The target was RusA, a prophage-encoded endonuclease from Brevibacterium that belongs to the Holliday junction resolvases. The site combined an exposed β-strand with the face of a neighbouring helix, and the binder was a 123-residue nanobody.

Target sequence: MTQAAPASVSTIVVDVPDNEWISANSRLHWRPERQRKIALRNRGLFLARQTRLAIPTPCRLVVEVGLRTHGRADPDNCAPTVKCLIDGMVQARALVDDSSDHIVSTTYERGPRVTEQGWRRITLKFIHEHVPE

Starting nanobody: ELQLVESGGGLVQAGGSLTVSCAASGFTFSDLVLGWSRQAPGKERELVAMILSDGGAIYADTVEGRFTISRDNAKNTLYLQMNSLKPEDTAMYYCVAYDIRPGGRTIYLRSYWGQGTQVTVSG

Residues are numbered sequentially along each chain, not by an antibody scheme. All structures and effects on binding were computed, and none was measured in the laboratory.

Initially, the binder's third complementarity-determining region (CDR3) paired backbone to backbone with target Thr11, Val13 and Asp15. All three CDRs met the target helix bearing Arg43, Phe46, Leu47 and Gln50.

## Candidate 1: Y98G+I107R+S111E

With Y98G+I107R+S111E in the binder, predicted affinity fell far below that of the start. In CDR3, Tyr98 had rested against target Arg43 and Phe46, Ile107 had joined the strand pairing while touching target Leu47 and Thr51, and Ser111 had only grazed the surface. No reliable complex emerged. Losing a ring or charging a nonpolar contact could each have been responsible.

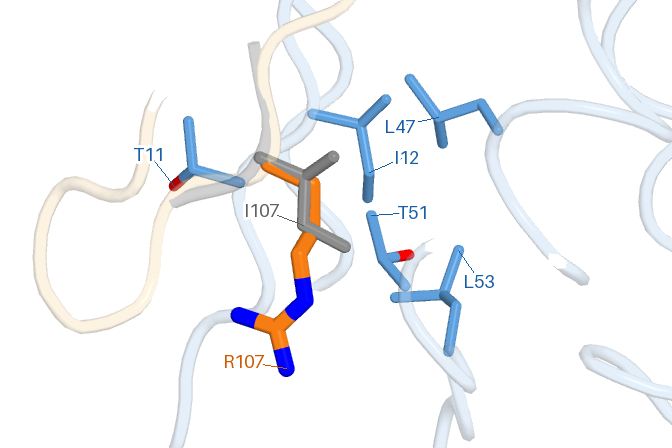
I107R beside target Thr11, Ile12, Leu47, Thr51 and Leu53, with the old side chain gray, the new one orange and target residues blue. In every panel, a dashed line is a polar contact in that particular model; the discussion ignores those that don't recur across predictions.

## Candidate 2: S53Y

Modelled affinity following S53Y decreased sharply relative to the start. Ser53 in CDR2 had hydrogen-bonded to target Gln50 through both backbone and side chain. The tyrosine variant could not be placed with confidence, suggesting that a bulky ring did not fit this close polar contact.

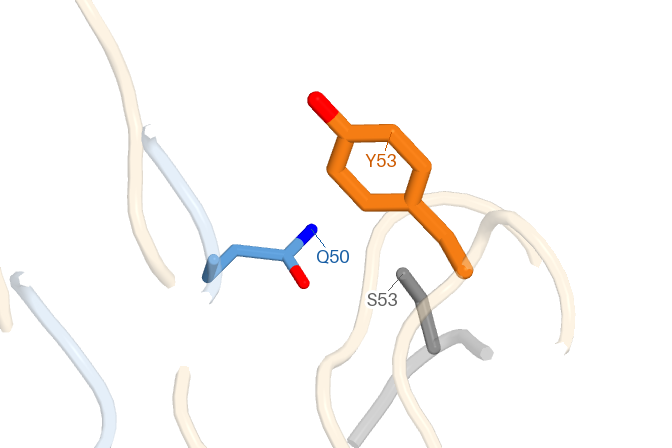
S53Y beside target Gln50.

## Candidate 3: S53Y+I107D+L109M

On computed evidence, S53Y+I107D+L109M seemed to hurt binding severely, leaving no dependable arrangement. Binder Ile107 and Leu109 had both paired with the target strand and leaned on target Leu47. Aspartate is costly to bury beside leucine, but S53Y had been damaging alone, so the effects of the CDR3 mutations remained unresolved.

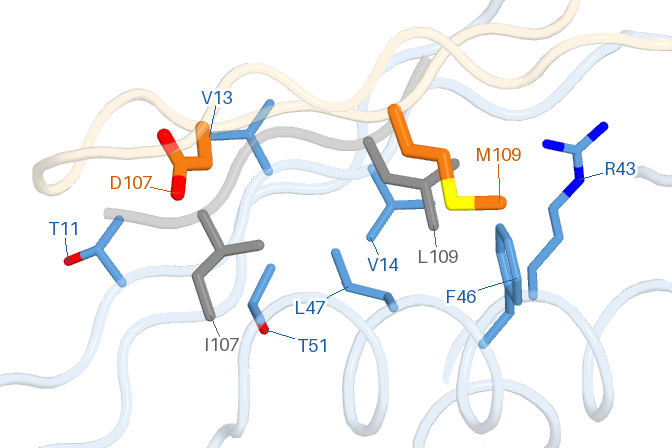
L109M and I107D among target Thr11, Val13, Arg43, Leu47 and Thr51.

## Candidate 4: T106N+L109D+R110L

When the binder carried T106N+L109D+R110L, its expected affinity dropped steeply. Binder Thr106 had touched target Thr11, Leu109 had covered target Arg43 and Leu47, and Arg110 had formed salt bridges with target Asp15 and Glu116. The variant's position was uncertain, plausibly because nonpolar packing and charge pairing were removed together.

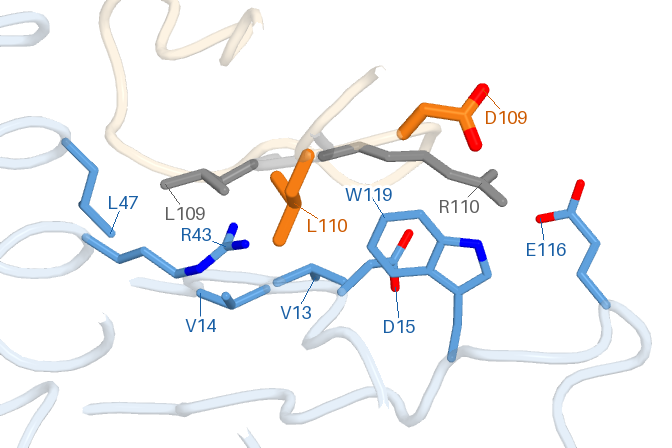
L109D and R110L, overlaid on the earlier pose, near target Asp15, Arg43, Leu47 and Glu116.

## Candidate 5: D31L+L52R+Y98T

Against the start, still the best design so far, predicted affinity after D31L+L52R+Y98T decreased greatly. The backbone of binder Asp31 had bonded to target Gln50, while binder Leu52 and Tyr98 had both met target Phe46. No convincing complex remained. Arginine at 52 may have been repelled by target Arg49, and threonine at 98 lacked the ring's reach.

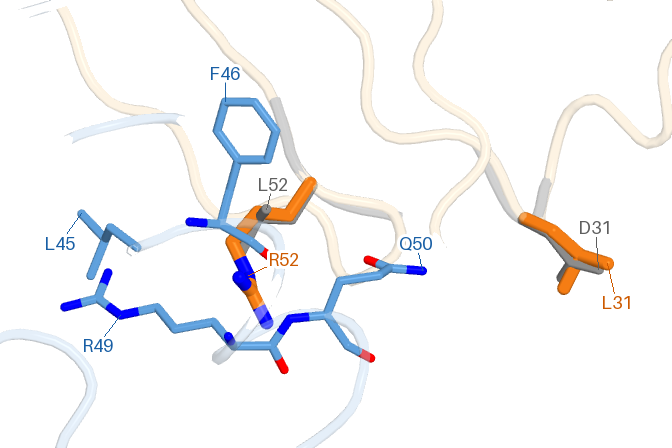
L52R and D31L, overlaid on the earlier pose, near target Leu45, Phe46, Arg49 and Gln50.

## Candidate 6: S111P

S111P appeared to help modelled binding greatly, and this candidate became the best design so far. Binder Ser111 had only brushed target Arg43 and Trp119, whereas proline settled against the tryptophan. Elsewhere, binder Ile58 gained contact with target Phe46 as Val33 and Tyr98 lost it, and Tyr98 formed a hydrogen bond to target Arg43. Proline packs well on aromatic rings and restricts the backbone, so it may have both filled a gap and steadied CDR3.

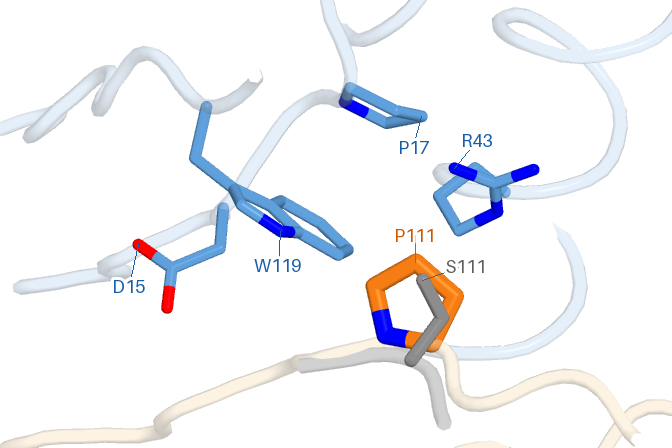
S111P with target Asp15, Pro17, Arg43 and Trp119.

## Candidate 7: S53L

With S53L added to the Pro111 design, predicted affinity fell. Leucine kept the backbone hydrogen bond to target Gln50 but replaced serine's side-chain bond with simple packing. The bond from binder Tyr98 to target Arg43 also disappeared. Nonpolar contact apparently did not compensate for the hydroxyl.

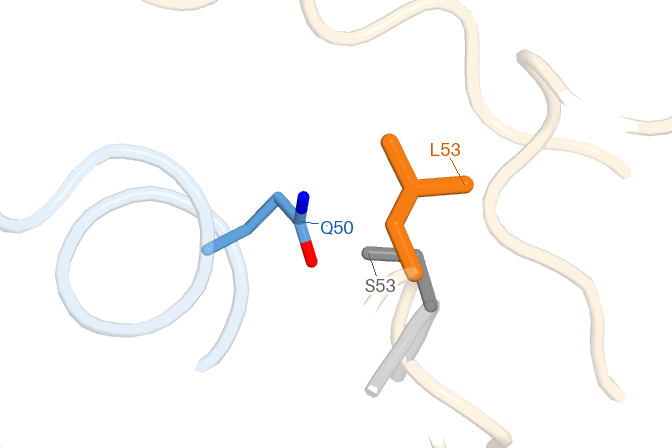
S53L beside target Gln50.

## Candidate 8: D54R+T106Y+R110W

Computed affinity following D54R+T106Y+R110W decreased markedly from the best design so far. Binder Arg54 gained hydrogen bonds to the target backbone at Arg49 and Gln50, but lay against the like-charged target Arg52. Binder Tyr106 touched target Thr11 as threonine had. Trp110 retained contact with target Trp119 but gave up arginine's salt bridges, and binder Leu109 lost its backbone bond to target Asp15. Poorer charge matching and frayed strand pairing probably outweighed the gains.

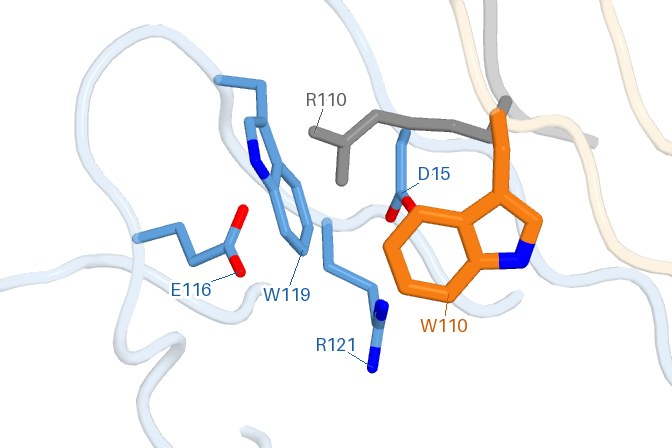
R110W among target Asp15, Glu116, Trp119 and Arg121.

## Candidate 9: L52Y+A57T+L109E

In the prediction, L52Y+A57T+L109E seemed to help binding, and all three mutations were carried forward. Binder Glu109 preserved leucine's strand pairing and packing while adding a salt bridge to target Arg43. Tyr52 lay against target Phe46 and Arg49 as leucine had, and position 57 made no consistent contact before or after. Binder Tyr98 and Ile100 also gained contact with Phe46. Glutamate's methylenes and terminal charge plausibly suited this mixed surface, although its contribution was not isolated.

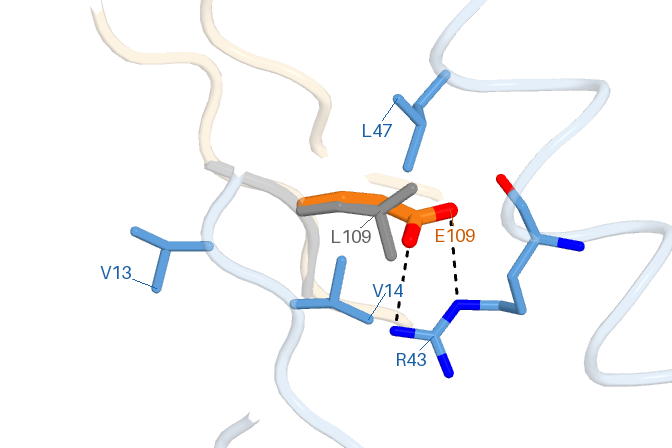
L109E with target Val13, Val14, Arg43 and Leu47.

## Candidate 10: S53I

Once the binder carried S53I, its modelled affinity fell steeply. Isoleucine touched target Gln50 but made neither of serine's hydrogen bonds, perhaps because branching close to the backbone obstructed the approach. Together with tyrosine and leucine, it pointed to a need for a small polar residue here.

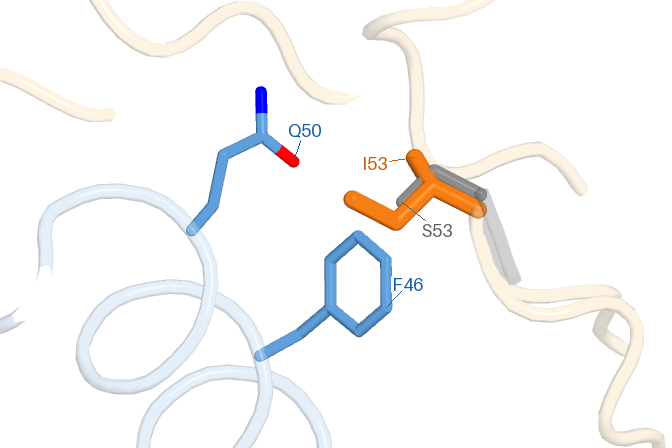
S53I near target Phe46 and Gln50, with the old binder overlaid on the new pose.

## Candidate 11: D31E+P102N+Y108N

Relative to the best design so far, expected affinity after D31E+P102N+Y108N increased, and the mutations were retained. Binder Glu31 kept the backbone bond to target Gln50. Asn102 rested on target Thr51, which proline had scarcely reached, whereas Asn108 largely gave up tyrosine's contact with target Val13. A salt bridge from binder Asp54 to target Arg49 was also lost, so the contacts did not readily explain the gain.

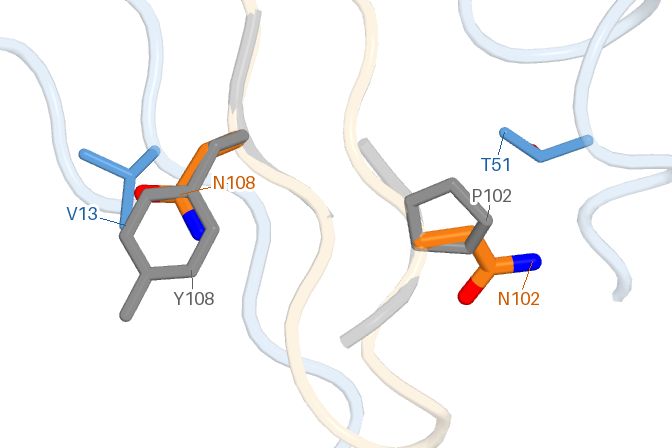
Y108N and P102N with target Val13 and Thr51.

## Candidate 12: Y98I+I100Y+R105Q

Y98I+I100Y+R105Q appeared to hurt predicted binding badly. Binder Ile98 lost the ring's hold on target Arg43 and Phe46, and Tyr100 kept target Leu47 but exchanged Gln50 for Thr51. Gln105 preserved the backbone pairing and added a hydrogen bond to target Ser10. The nanobody shifted, possibly because the redistributed bulk no longer matched the helix.

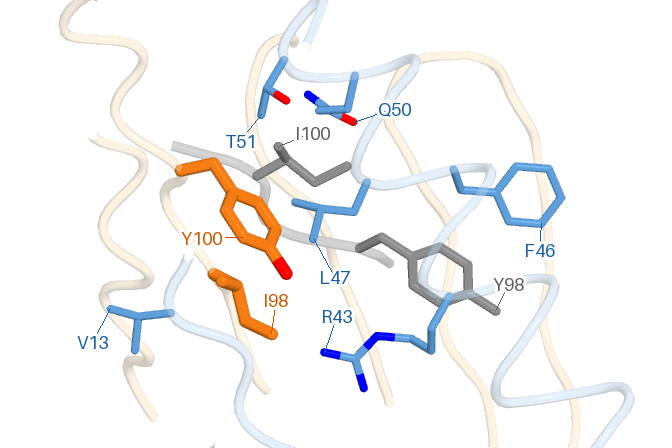
I100Y and Y98I near target Arg43, Phe46, Leu47, Gln50 and Thr51.

## Candidate 13: Y98E+R105H+P111W

With Y98E+R105H+P111W, computed affinity fell far, and no trustworthy placement was found. Binder Arg105 had bonded to target Thr11 through its backbone, which histidine could in principle also do. The likelier causes were the loss of Tyr98 beside target Phe46 and crowding where Pro111 had fitted against target Arg43 and Trp119.

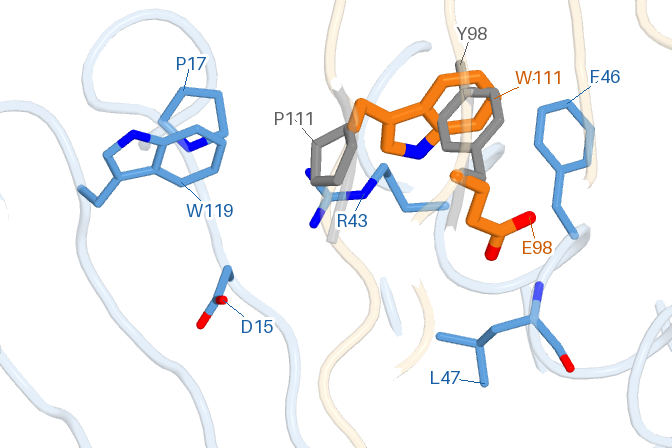
P111W and Y98E, overlaid on the earlier pose, near target Pro17, Arg43, Phe46 and Trp119.

## Candidate 14: D54E+Y98K+R110F

Predicted affinity following D54E+Y98K+R110F decreased sharply, and the complex became poorly defined. Binder Asp54 had only skimmed target Arg52. Lys98, however, would have brought positive charge toward target Arg43, and Phe110 could not form salt bridges with target Asp15 and Glu116, so charge mismatch was a reasonable explanation.

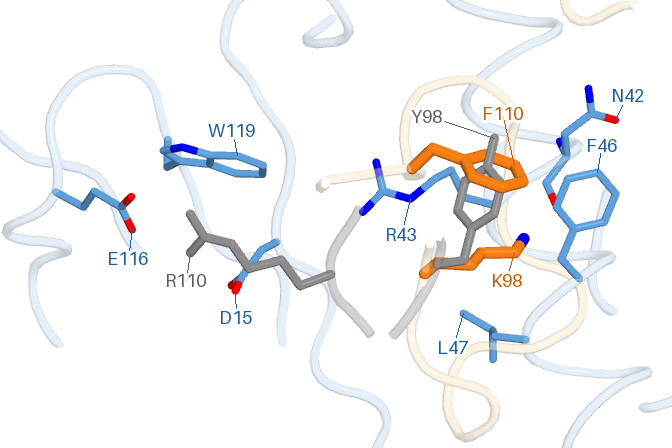
R110F and Y98K, overlaid on the earlier pose, near target Asp15, Arg43, Phe46, Glu116 and Trp119.

## Candidate 15: Y52F+N102P+E109L

As modelled, Y52F+N102P+E109L seemed to weaken binding greatly. Binder Phe52 kept tyrosine's contacts, while the other mutations restored starting residues. Pro102 lost hold of target Thr51, and Leu109 kept its pairing and packing without the salt bridge to target Arg43. This supported a role for Glu109 or Asn102, without separating them or excluding the Tyr52 hydroxyl.

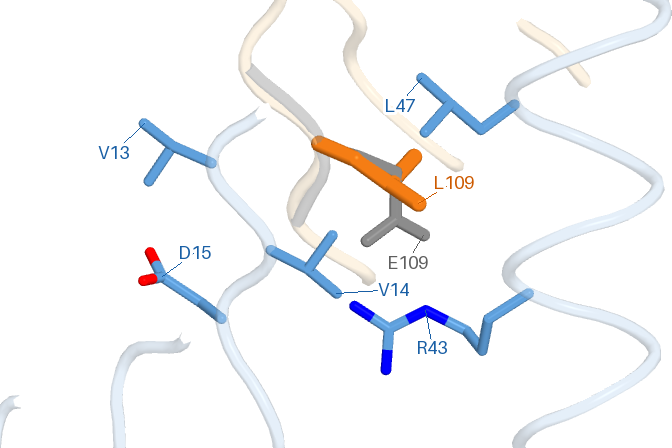
E109L with target Val13, Val14, Asp15, Arg43 and Leu47.

## Candidate 16: E109W

When the binder carried E109W, its expected affinity dropped heavily. Tryptophan still touched target Leu47 but lost the salt bridge to Arg43 and the backbone bonds to Val13 and Asp15, and the nanobody moved on the target. The indole was probably too large to sit between strand and helix.

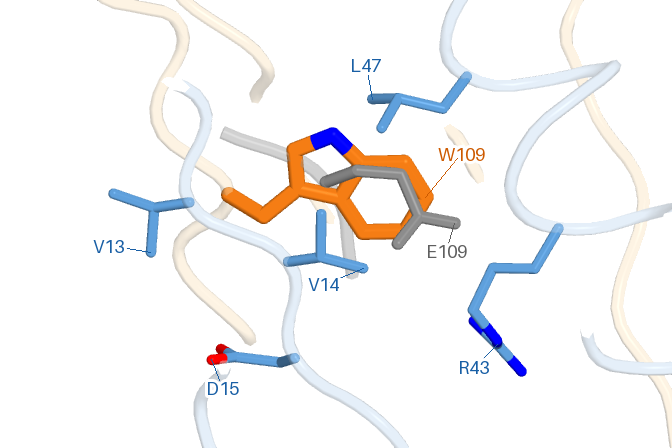
E109W with target Val13, Val14, Asp15, Arg43 and Leu47.

## Candidate 17: M50W+N102Y+T106L

Compared with the best design so far, modelled affinity after M50W+N102Y+T106L decreased greatly. Binder Met50, Asn102 and Thr106 had contacted target Phe46, Thr51 and Thr11, respectively. Every replacement was larger, which suggested crowding, but without a credible complex the cause could not be located.

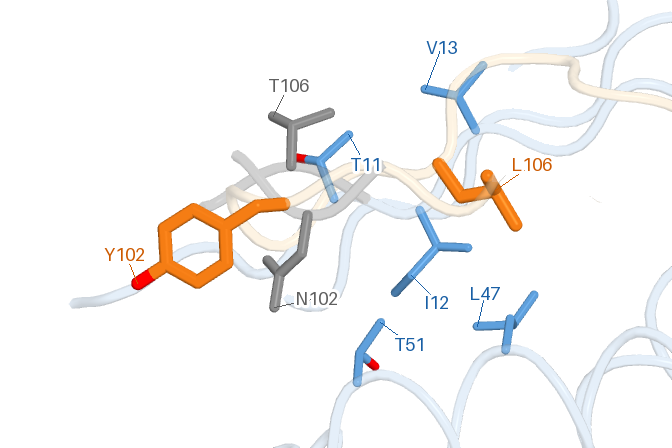
T106L and N102Y, overlaid on the earlier pose, near target Thr11, Val13, Leu47 and Thr51.

## The resulting design

Candidate 11 was the best overall and was predicted to bind far better than the start. It carried D31E+L52Y+A57T+P102N+Y108N+L109E+S111P.

Final sequence: ELQLVESGGGLVQAGGSLTVSCAASGFTFSELVLGWSRQAPGKERELVAMIYSDGGTIYADTVEGRFTISRDNAKNTLYLQMNSLKPEDTAMYYCVAYDIRNGGRTINERPYWGQGTQVTVSG

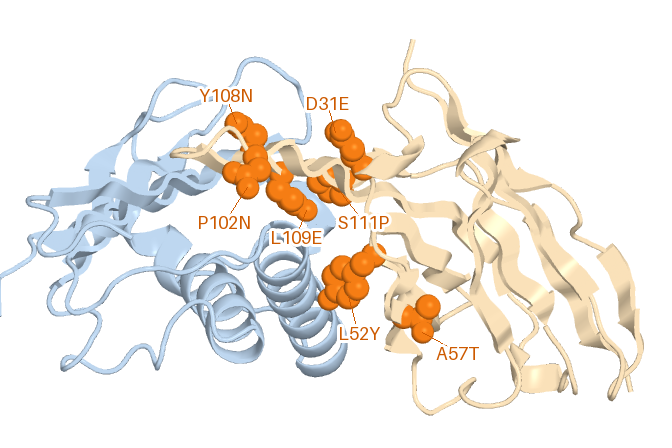
The final complex, with the target pale blue, the binder pale orange and side chains that differ from the start as orange spheres.

The predictions favored a binder whose CDR3 backbone, at positions 105, 107 and 109, paired with the target strand while its side chains matched the surroundings. These were nonpolar Ile107 near target Ile12 and Leu53, acidic Glu109 against target Arg43, and basic Arg110 toward target Asp15 and Glu116. Compact Pro111 against target Trp119 was the only improvement attributable to a single mutation.

Along the helix, the predictions favored aromatic or nonpolar side chains at binder positions 33, 50, 52, 98 and 100 around target Phe46 and Leu47, with small, polar Ser53 bonded to target Gln50. They most clearly disfavored bulky residues at 53 and tryptophan at 109. Every candidate that replaced Tyr98, Ile107 or Arg110 also fared far worse, although always alongside other mutations, so the computed evidence supported keeping the ring, the nonpolar side chain and the positive charge at those positions.